# Minibinder variants against a Bacillaceae CheW-like domain-containing protein

Target sequence: MDKYVIFRVEREQYAVSIAYVVSIEKMTEPTAVPHMPDYMAGVVRIRGELVPVLDMRELLYGRAIEETDQTRLIVAAVDGLSVAFIVDEAKEIADIEPEAIKPLQLMSAERTPYVVGMAAQADRLLTVLDPRVLFAHLDEAEEIREQVAAAQAAARAGETV

Starting minibinder: QPEIYEYRGYNYVYELEPLPDGRVKVFVKIYAVGADEYDTANNDWIVFEREADPDETEAERALRVGREAYARLMAQR

Predicted starting complex, target first:
Amino acid sequence: MDKYVIFRVEREQYAVSIAYVVSIEKMTEPTAVPHMPDYMAGVVRIRGELVPVLDMRELLYGRAIEETDQTRLIVAAVDGLSVAFIVDEAKEIADIEPEAIKPLQLMSAERTPYVVGMAAQADRLLTVLDPRVLFAHLDEAEEIREQVAAAQAAARAGETV
Amino acid sequence: QPEIYEYRGYNYVYELEPLPDGRVKVFVKIYAVGADEYDTANNDWIVFEREADPDETEAERALRVGREAYARLMAQR
């Protein structure tokens, strides 16, 4: 039995395994990074580390998230990097049986490789996402890693010595 | 059906995720007693790690989680 954070982007509900989730934070204003894609809102400091912030509404729907009191950052571990995903609402944790997750049809799966599948549960339809695949398939993934590493190194040089 | 617990004027629910090093990660959603529990804008999420304790009863675990989450919530404010 696997546990998932249930969250909303736009009008749709999504799930991410809690095994990837480092934290869930209230929204803080990211520091913008020049020359980055529209879905890259910037960086924030979380527990002493600079974390890139990705706008899930921009990624999935092509328009920036509108911040409300419900807006949250879901911070996930993606292959040695923490990445914060802005979501419209972080709702609860639920159990999803692996067998309940139905894979997408072939053509849809090729377009959205980060979608593990769909689960119908408690009269709701959940799109199950893999954040590691999502981040790895961004055209700008390596540039984001480099920008975060450079920003963190600069911040640490200012704090030590 | 998740149990709702109460500590020092807050209601909360929680889940645990085992860590590879033998600790657990605790996810807690907190809201004040008497607040609209369906208004997620007033919920707080606290995430922390602690040592696993296989000998705890569910009631003992809930009390420890509530105390730890409350302390962290108050430290944020």

The site on the CheW-like protein comprised Lys3, a helical patch at Ile18 and Ala19, the mostly strand segments Val21–Lys26 and Glu89–Ile93, and the region from Asp69 to Arg72. The 77-residue binder faced it with strands 2, 3 and 4 and the loop before strand 4. All structures and binding outcomes here were estimated computationally, and none was measured.

## Mutant 1

The binder received lysine in place of Leu16 on strand 2 and leucine in place of Ala41 in the loop. Leu16 had only grazed target Lys3 and Ile18, while Ala41 had rested against target Asp69.

The mutations were predicted to compromise affinity severely relative to the starting design. No reliable binding mode emerged to show which was responsible.

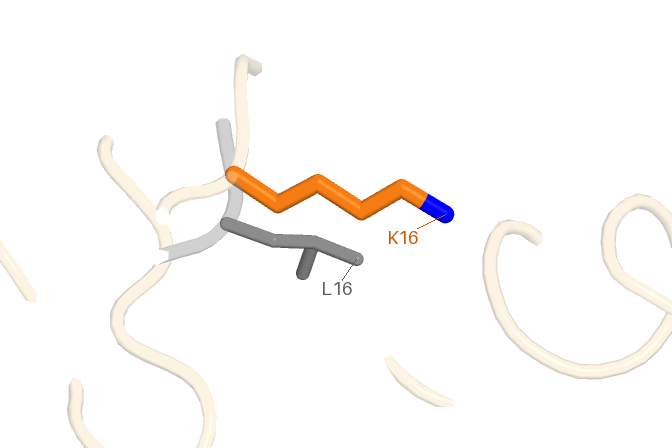
Lysine in place of Leu16, with the old side chain gray and the new one orange; target residues, blue in close-ups, are too distant to appear here. In every panel, a dashed line is a polar contact in that particular model; the discussion ignores those that don't recur across predictions.

## Mutant 2

This mutant had tyrosine in place of Phe27 on strand 3 and isoleucine in place of Val47 on strand 4. Phe27 had nestled against target Ile18, Val21 and Ile93, and Val47 against target Ser23.

Its predicted affinity was classed as heavily compromised, and its placement was uncertain. A hydroxyl may have suited that hydrophobic patch poorly, but this pair alone could not establish it.

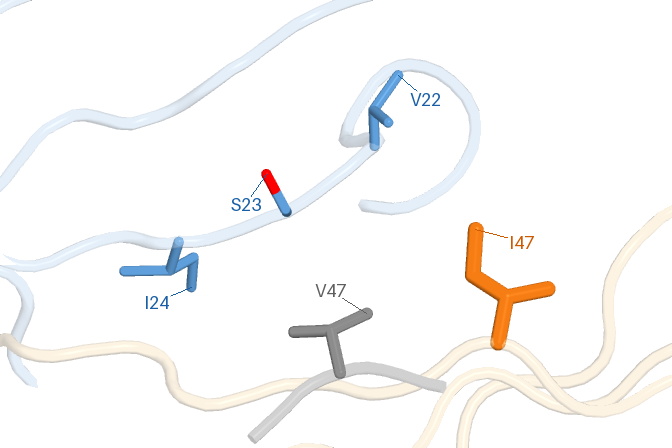
Isoleucine in place of Val47, with target Val22, Ser23 and Ile24.

## Mutant 3

The mutations were proline in place of Leu16, arginine in place of Glu17, histidine in place of Lys25 and isoleucine in place of Thr40. Leu16 had been peripheral, and Glu17 had touched target Ile18. Lys25 had hydrogen-bonded to the target's Val21 backbone, and Thr40 to target Gln70, Glu89 and, through its own backbone, Arg72.

The set was computed to be strongly unfavorable, with no convincing complex. Proline could have distorted strand 2, and isoleucine lacked threonine's hydrogen-bonding hydroxyl.

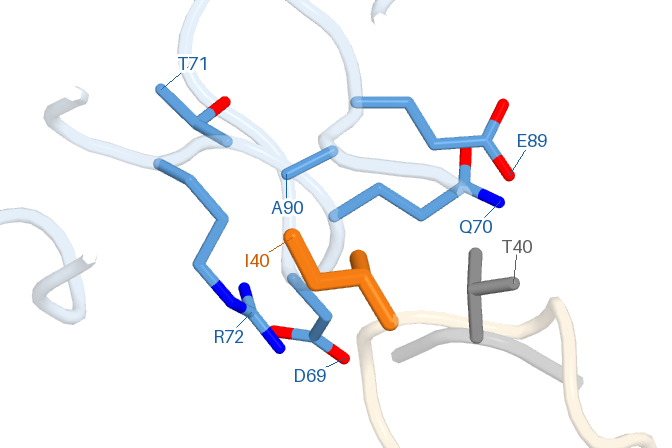
Isoleucine in place of Thr40, with target Asp69, Gln70, Arg72 and Glu89.

## Mutant 4

Strand 2 carried leucine in place of Glu17, which had lain against target Ile18.

Predicted binding rose sharply, making this the best design so far. Leu17 kept the contact with target Ile18 and also reached Ala19. These nonpolar helix residues probably suited a hydrocarbon side chain better than a carboxylate, which is costly to shield from water.

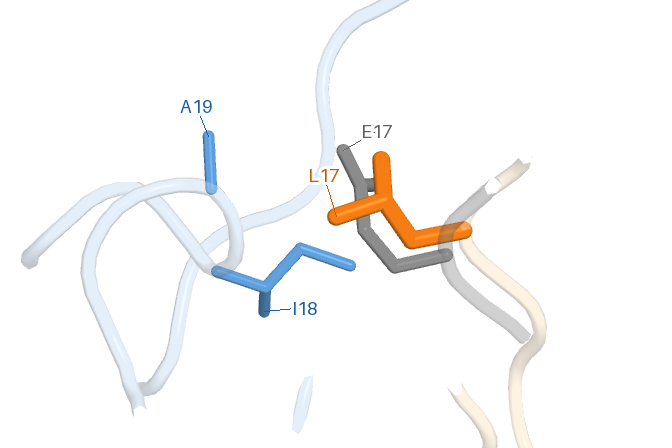
Leucine in place of Glu17, with target Ile18 and Ala19.

## Mutant 5

This mutant combined arginine in place of Leu17, isoleucine in place of Lys25, aspartate in place of Lys29 and tyrosine in place of Asp44. Leu17 had covered target Ile18 and Ala19, the lysines had hydrogen-bonded to the target backbone at Val21 and Lys91, and Asp44 had formed a salt bridge with target Lys26.

The mutations greatly compromised modelled affinity and left no dependable structure. Losses of nonpolar packing and polar pairing may have added up.

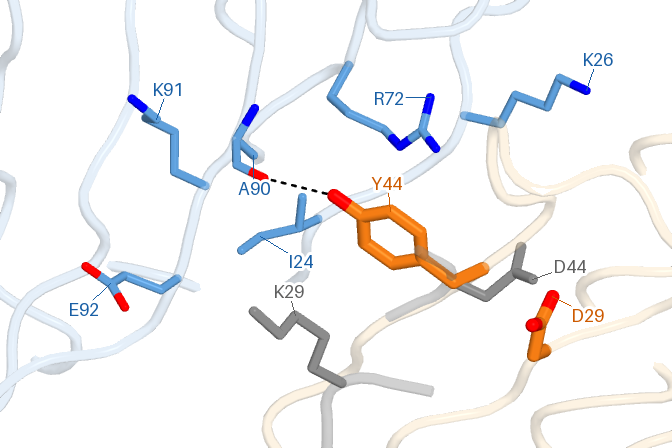
Tyrosine in place of Asp44 and aspartate in place of Lys29, with target Lys26, Arg72, Lys91 and Glu92.

## Mutant 6

The binder took histidine in place of Glu15 on strand 2 and aspartate in place of Asn43 in the loop. Glu15 had touched target Ile93 and formed a salt bridge with target Lys3. The Asn43 backbone had hydrogen-bonded to target Arg72.

Predicted affinity was classed as improved, and both mutations joined Leu17 in the best design so far. His15 touched the same residues without the salt bridge, and Asp43 kept the backbone bond. Elsewhere, Leu17 lost target Ala19 and Val47 lost target Val22. These contacts did not explain the gain, although aspartate's charge may have complemented the nearby arginine.

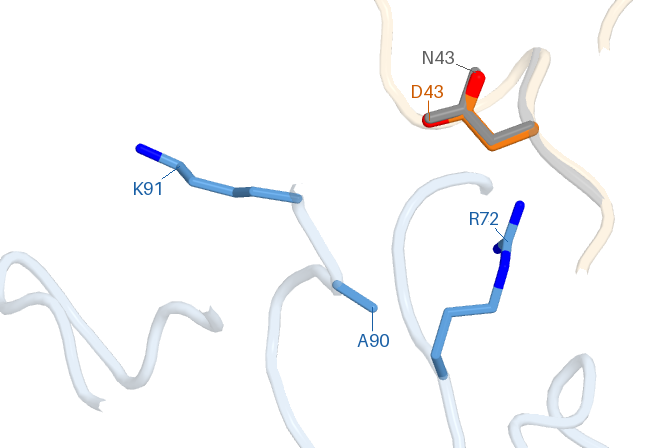
Aspartate in place of Asn43, with target Arg72, Ala90 and Lys91.

## Mutant 7

The single mutation was glutamate in place of Val47, which had leaned on target Ser23 and made a backbone hydrogen bond to the target's Arg47.

It was predicted to be highly unfavorable, and the binder could not be placed reliably. A charged group was probably hard to accommodate where a small nonpolar one had met the target strand.

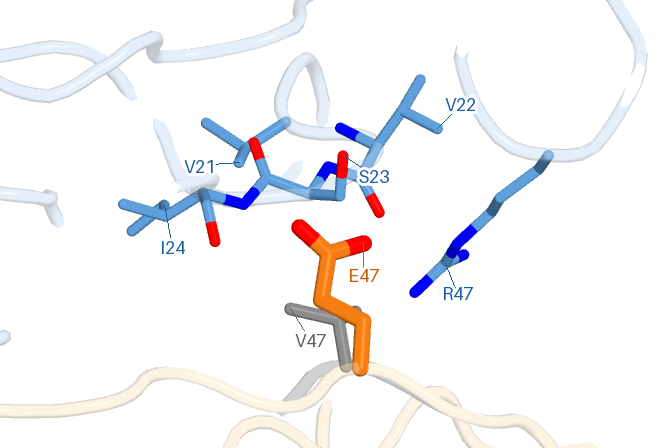
Glutamate in place of Val47, with target Val22, Ser23 and Arg47.

## Mutant 8

This mutant had tryptophan in place of Phe27, leucine in place of Thr40, asparagine in place of Ala41 and glutamate in place of Val47. Phe27 had occupied the hydrophobic patch, the two loop residues had engaged target Asp69, Gln70, Arg72 and Glu89, and Val47 had met target Ser23.

Computed binding dropped steeply, with no credible arrangement. Glu47 had been enough for such a drop alone, so little could be inferred about the others.

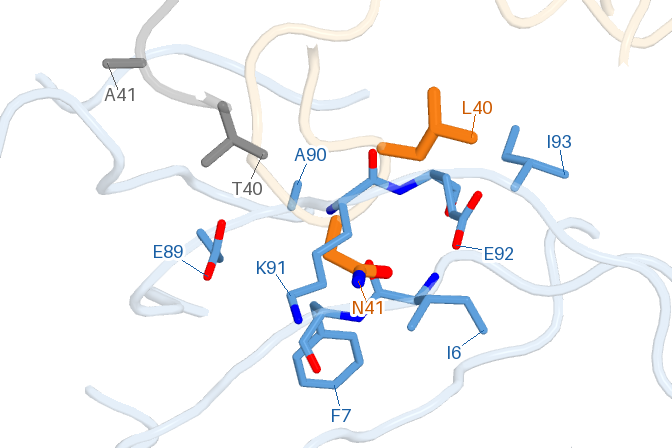
Leucine in place of Thr40 and asparagine in place of Ala41, with target Ile6, Phe7 and Glu89–Ile93.

## Mutant 9

Strand 4 carried isoleucine in place of Val47, the neighbor of target Ser23 and Arg47.

The mutation left predicted affinity about the same and was not kept. Ile47 touched target Val22 and Ser23 but lacked the backbone bond, while Leu17 regained target Ala19. The site apparently tolerated a larger aliphatic group, which pointed to Tyr27 as the likelier problem in mutant 2.

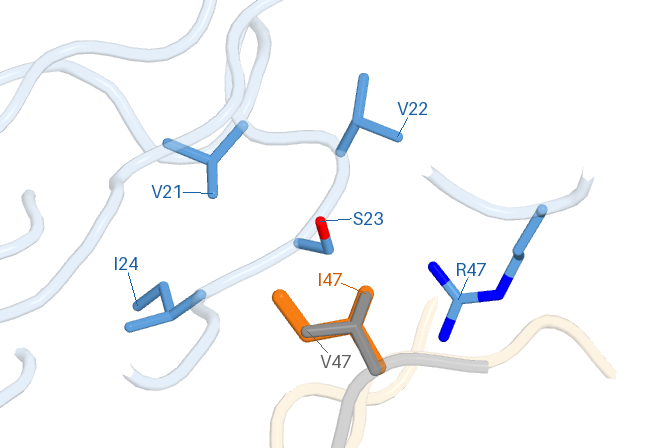
Isoleucine in place of Val47, with target Val22, Ser23 and Arg47.

## Mutant 10

The mutations were lysine in place of Leu17, arginine in place of Lys25, methionine in place of Phe27 and lysine in place of Ala41. The first three positions had together covered target Ile18, Val21, Val22 and Ile93. Ala41 had contacted target Asp69, Gln70 and Arg72.

Expected affinity was classed as severely compromised, and the geometry was unresolved. Charge beside target Ile18 and loss of the aromatic ring were plausible contributors.

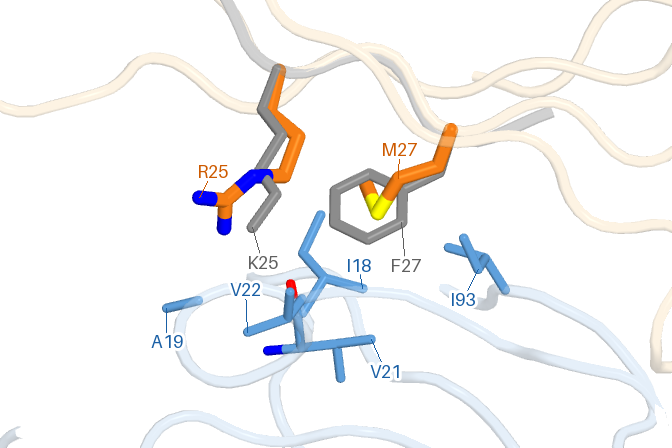
Methionine in place of Phe27 and arginine in place of Lys25, with target Ile18, Val21, Val22 and Ile93.

## Mutant 11

This mutant combined arginine in place of Gln1, tyrosine in place of Phe27, alanine in place of Lys29 and methionine in place of Ala41. Gln1 had brushed target Asp95, and Phe27 had sat on the hydrophobic patch. Lys29 had bonded to the target's Lys91 backbone, and Ala41 had adjoined target Asp69 and Gln70.

The combination was modelled as very unfavorable, without a trustworthy complex. Tyr27 was again a suspect, though its effect could not be separated.

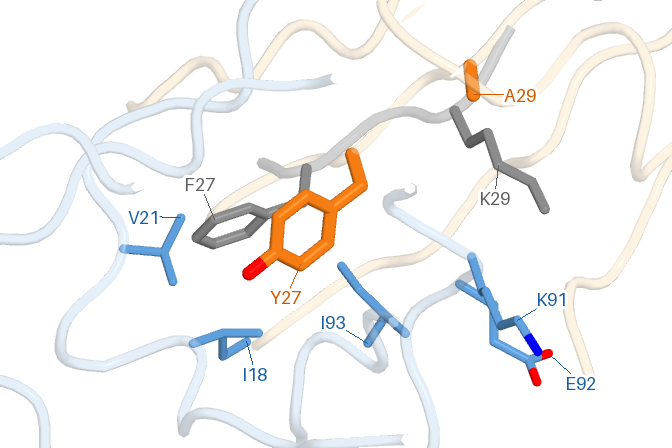
Tyrosine in place of Phe27 and alanine in place of Lys29, with target Ile18, Val21, Lys91 and Ile93.

## Mutant 12

The binder received valine in place of Leu17, tryptophan in place of Lys29, lysine in place of Ala41 and tyrosine in place of Trp45. The first three positions had contacted target Ile18, Lys91 and the Asp69 loop, respectively. Trp45, on strand 4, had spanned target Ile24, Ala90, Glu92 and Ile93.

Predicted binding dropped far below that of the best design so far, with no clear binding mode. Among several possible causes, tyrosine may have been too small to bridge the two target strands.

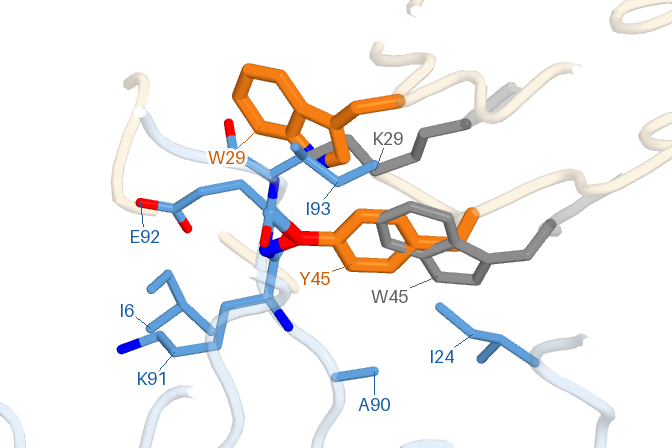
Tyrosine in place of Trp45 and tryptophan in place of Lys29, with target Ile24 and Ala90–Ile93.

## Mutant 13

This mutant had tryptophan in place of Lys25, isoleucine in place of Phe27, serine in place of Thr40 and tyrosine in place of Trp45. Lys25 had met target Val21 and Val22, both aromatics had touched target Ile93 and its surroundings, and Thr40 had bonded to target Gln70, Arg72 and Glu89.

The mutations were predicted to compromise affinity heavily, and no new contacts could be assigned. Shrinking both aromatics may have hollowed out the hydrophobic interface.

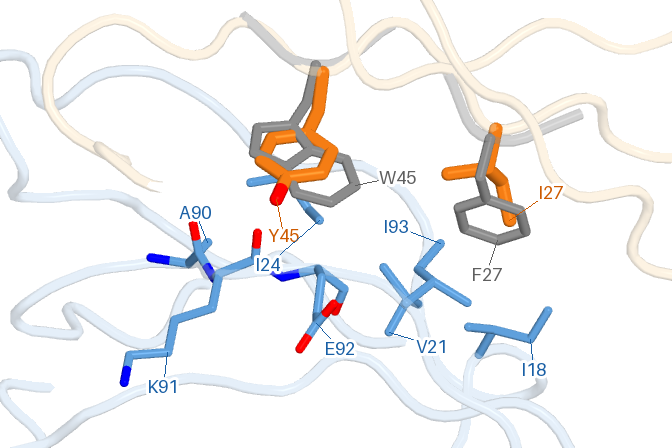
Tyrosine in place of Trp45 and isoleucine in place of Phe27, with target Ile18, Val21, Ile24 and Ile93.

## Mutant 14

Strand 2 carried alanine in place of Leu17, which had rested on target Ile18.

Computed affinity was classed as compromised, so leucine stayed. Ala17 still touched target Ile18, and Lys25 gained a hydrogen bond to that residue's backbone. Val47 picked up target Val22 but lost its bond to target Arg47. A methyl group probably buried less of the helix than leucine had, suggesting that size mattered as well as nonpolarity.

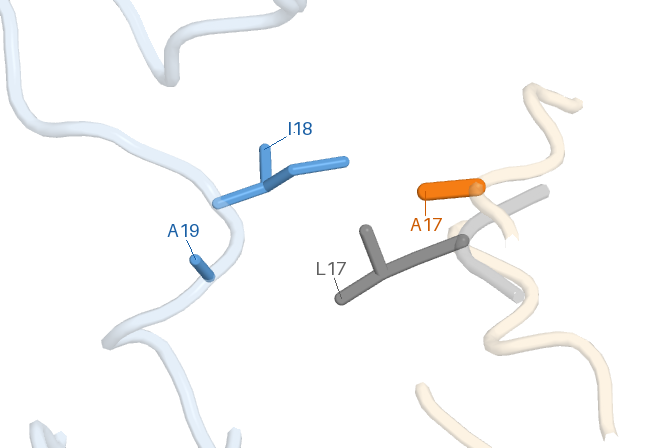
Alanine in place of Leu17, with target Ile18 and Ala19.

## Mutant 15

The mutations were arginine in place of Lys29, tryptophan in place of Tyr31 and glutamate in place of Ala32, all on strand 3, plus leucine in place of Val47. Lys29 had bonded to the target's Lys91 backbone, and Val47 had met target Ser23 and Arg47. The other two had made no lasting target contact.

The set was predicted to be favorable and became the best design so far. Arg29 only skimmed target Lys91 and Glu92, Trp31 and Glu32 remained unengaged, and Leu47 retained target Ser23 without the backbone bond. Lys25 gained a hydrogen bond to the target's Val22 backbone, while Thr40 lost its packing against target Glu89. These shifts did not clearly explain the gain, and no single mutation could be credited.

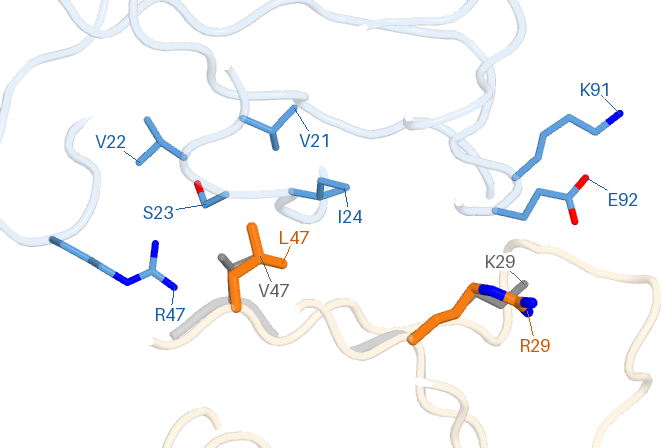
Leucine in place of Val47 and arginine in place of Lys29, with target Ser23, Arg47, Lys91 and Glu92.

## Mutant 16

The single mutation was tyrosine in place of Phe27, whose ring had lain against target Ile18, Val21 and Ile93.

Predicted binding dropped sharply, leaving no reliable complex, and phenylalanine was retained. The added hydroxyl probably lacked room or a hydrogen-bond partner in this patch, consistent with mutants 2 and 11.

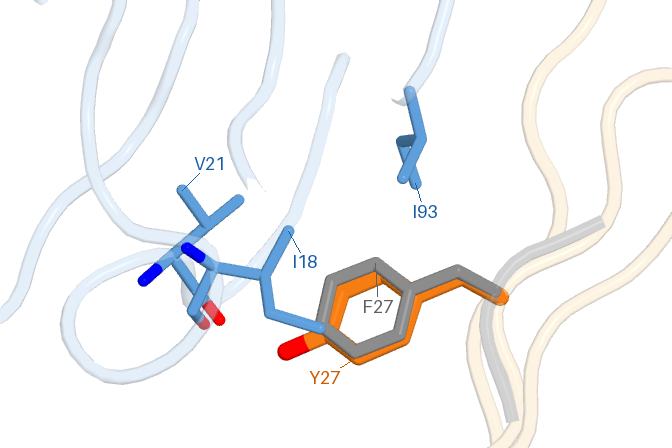
Tyrosine in place of Phe27, with target Ile18, Val21 and Ile93.

## The resulting design

Mutant 15 was the overall best, with a confidently modelled interface and predicted binding far better than at the start. It carried His15, Leu17, Arg29, Trp31, Glu32, Asp43 and Leu47.

Final sequence: QPEIYEYRGYNYVYHLLPLPDGRVKVFVRIWEVGADEYDTANDDWILFEREADPDETEAERALRVGREAYARLMAQR

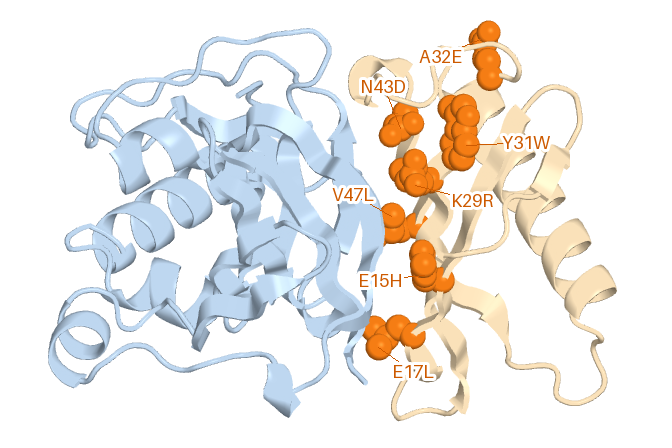
The whole final complex, with the target pale blue, the binder pale orange and side chains that differ from the start as orange spheres.

## What the predictions favored

The predictions favored a hydrophobic center on the binder: Phe27 against target Ile18, Val21 and Ile93, Trp45 across the target's Ile24 and Ala90–Ile93 strands, and a sizeable nonpolar residue, leucine, at position 17. Position 47 accepted valine, isoleucine or leucine beside target Ser23.

Polar contacts surrounded this center. Lys25 bonded to the target backbone, Thr40 to target Gln70 and Glu89, the loop backbone to target Arg72, and Asp44 to target Lys26. His15 and Asp43 were favored as a pair. Positions 25, 40, 41, 44 and 45 were changed only in unfavorable combinations, so their individual requirements remained uncertain.

The clearest things to avoid were tyrosine at binder position 27, glutamate at 17 or 47 and, less severely, trimming position 17 to alanine.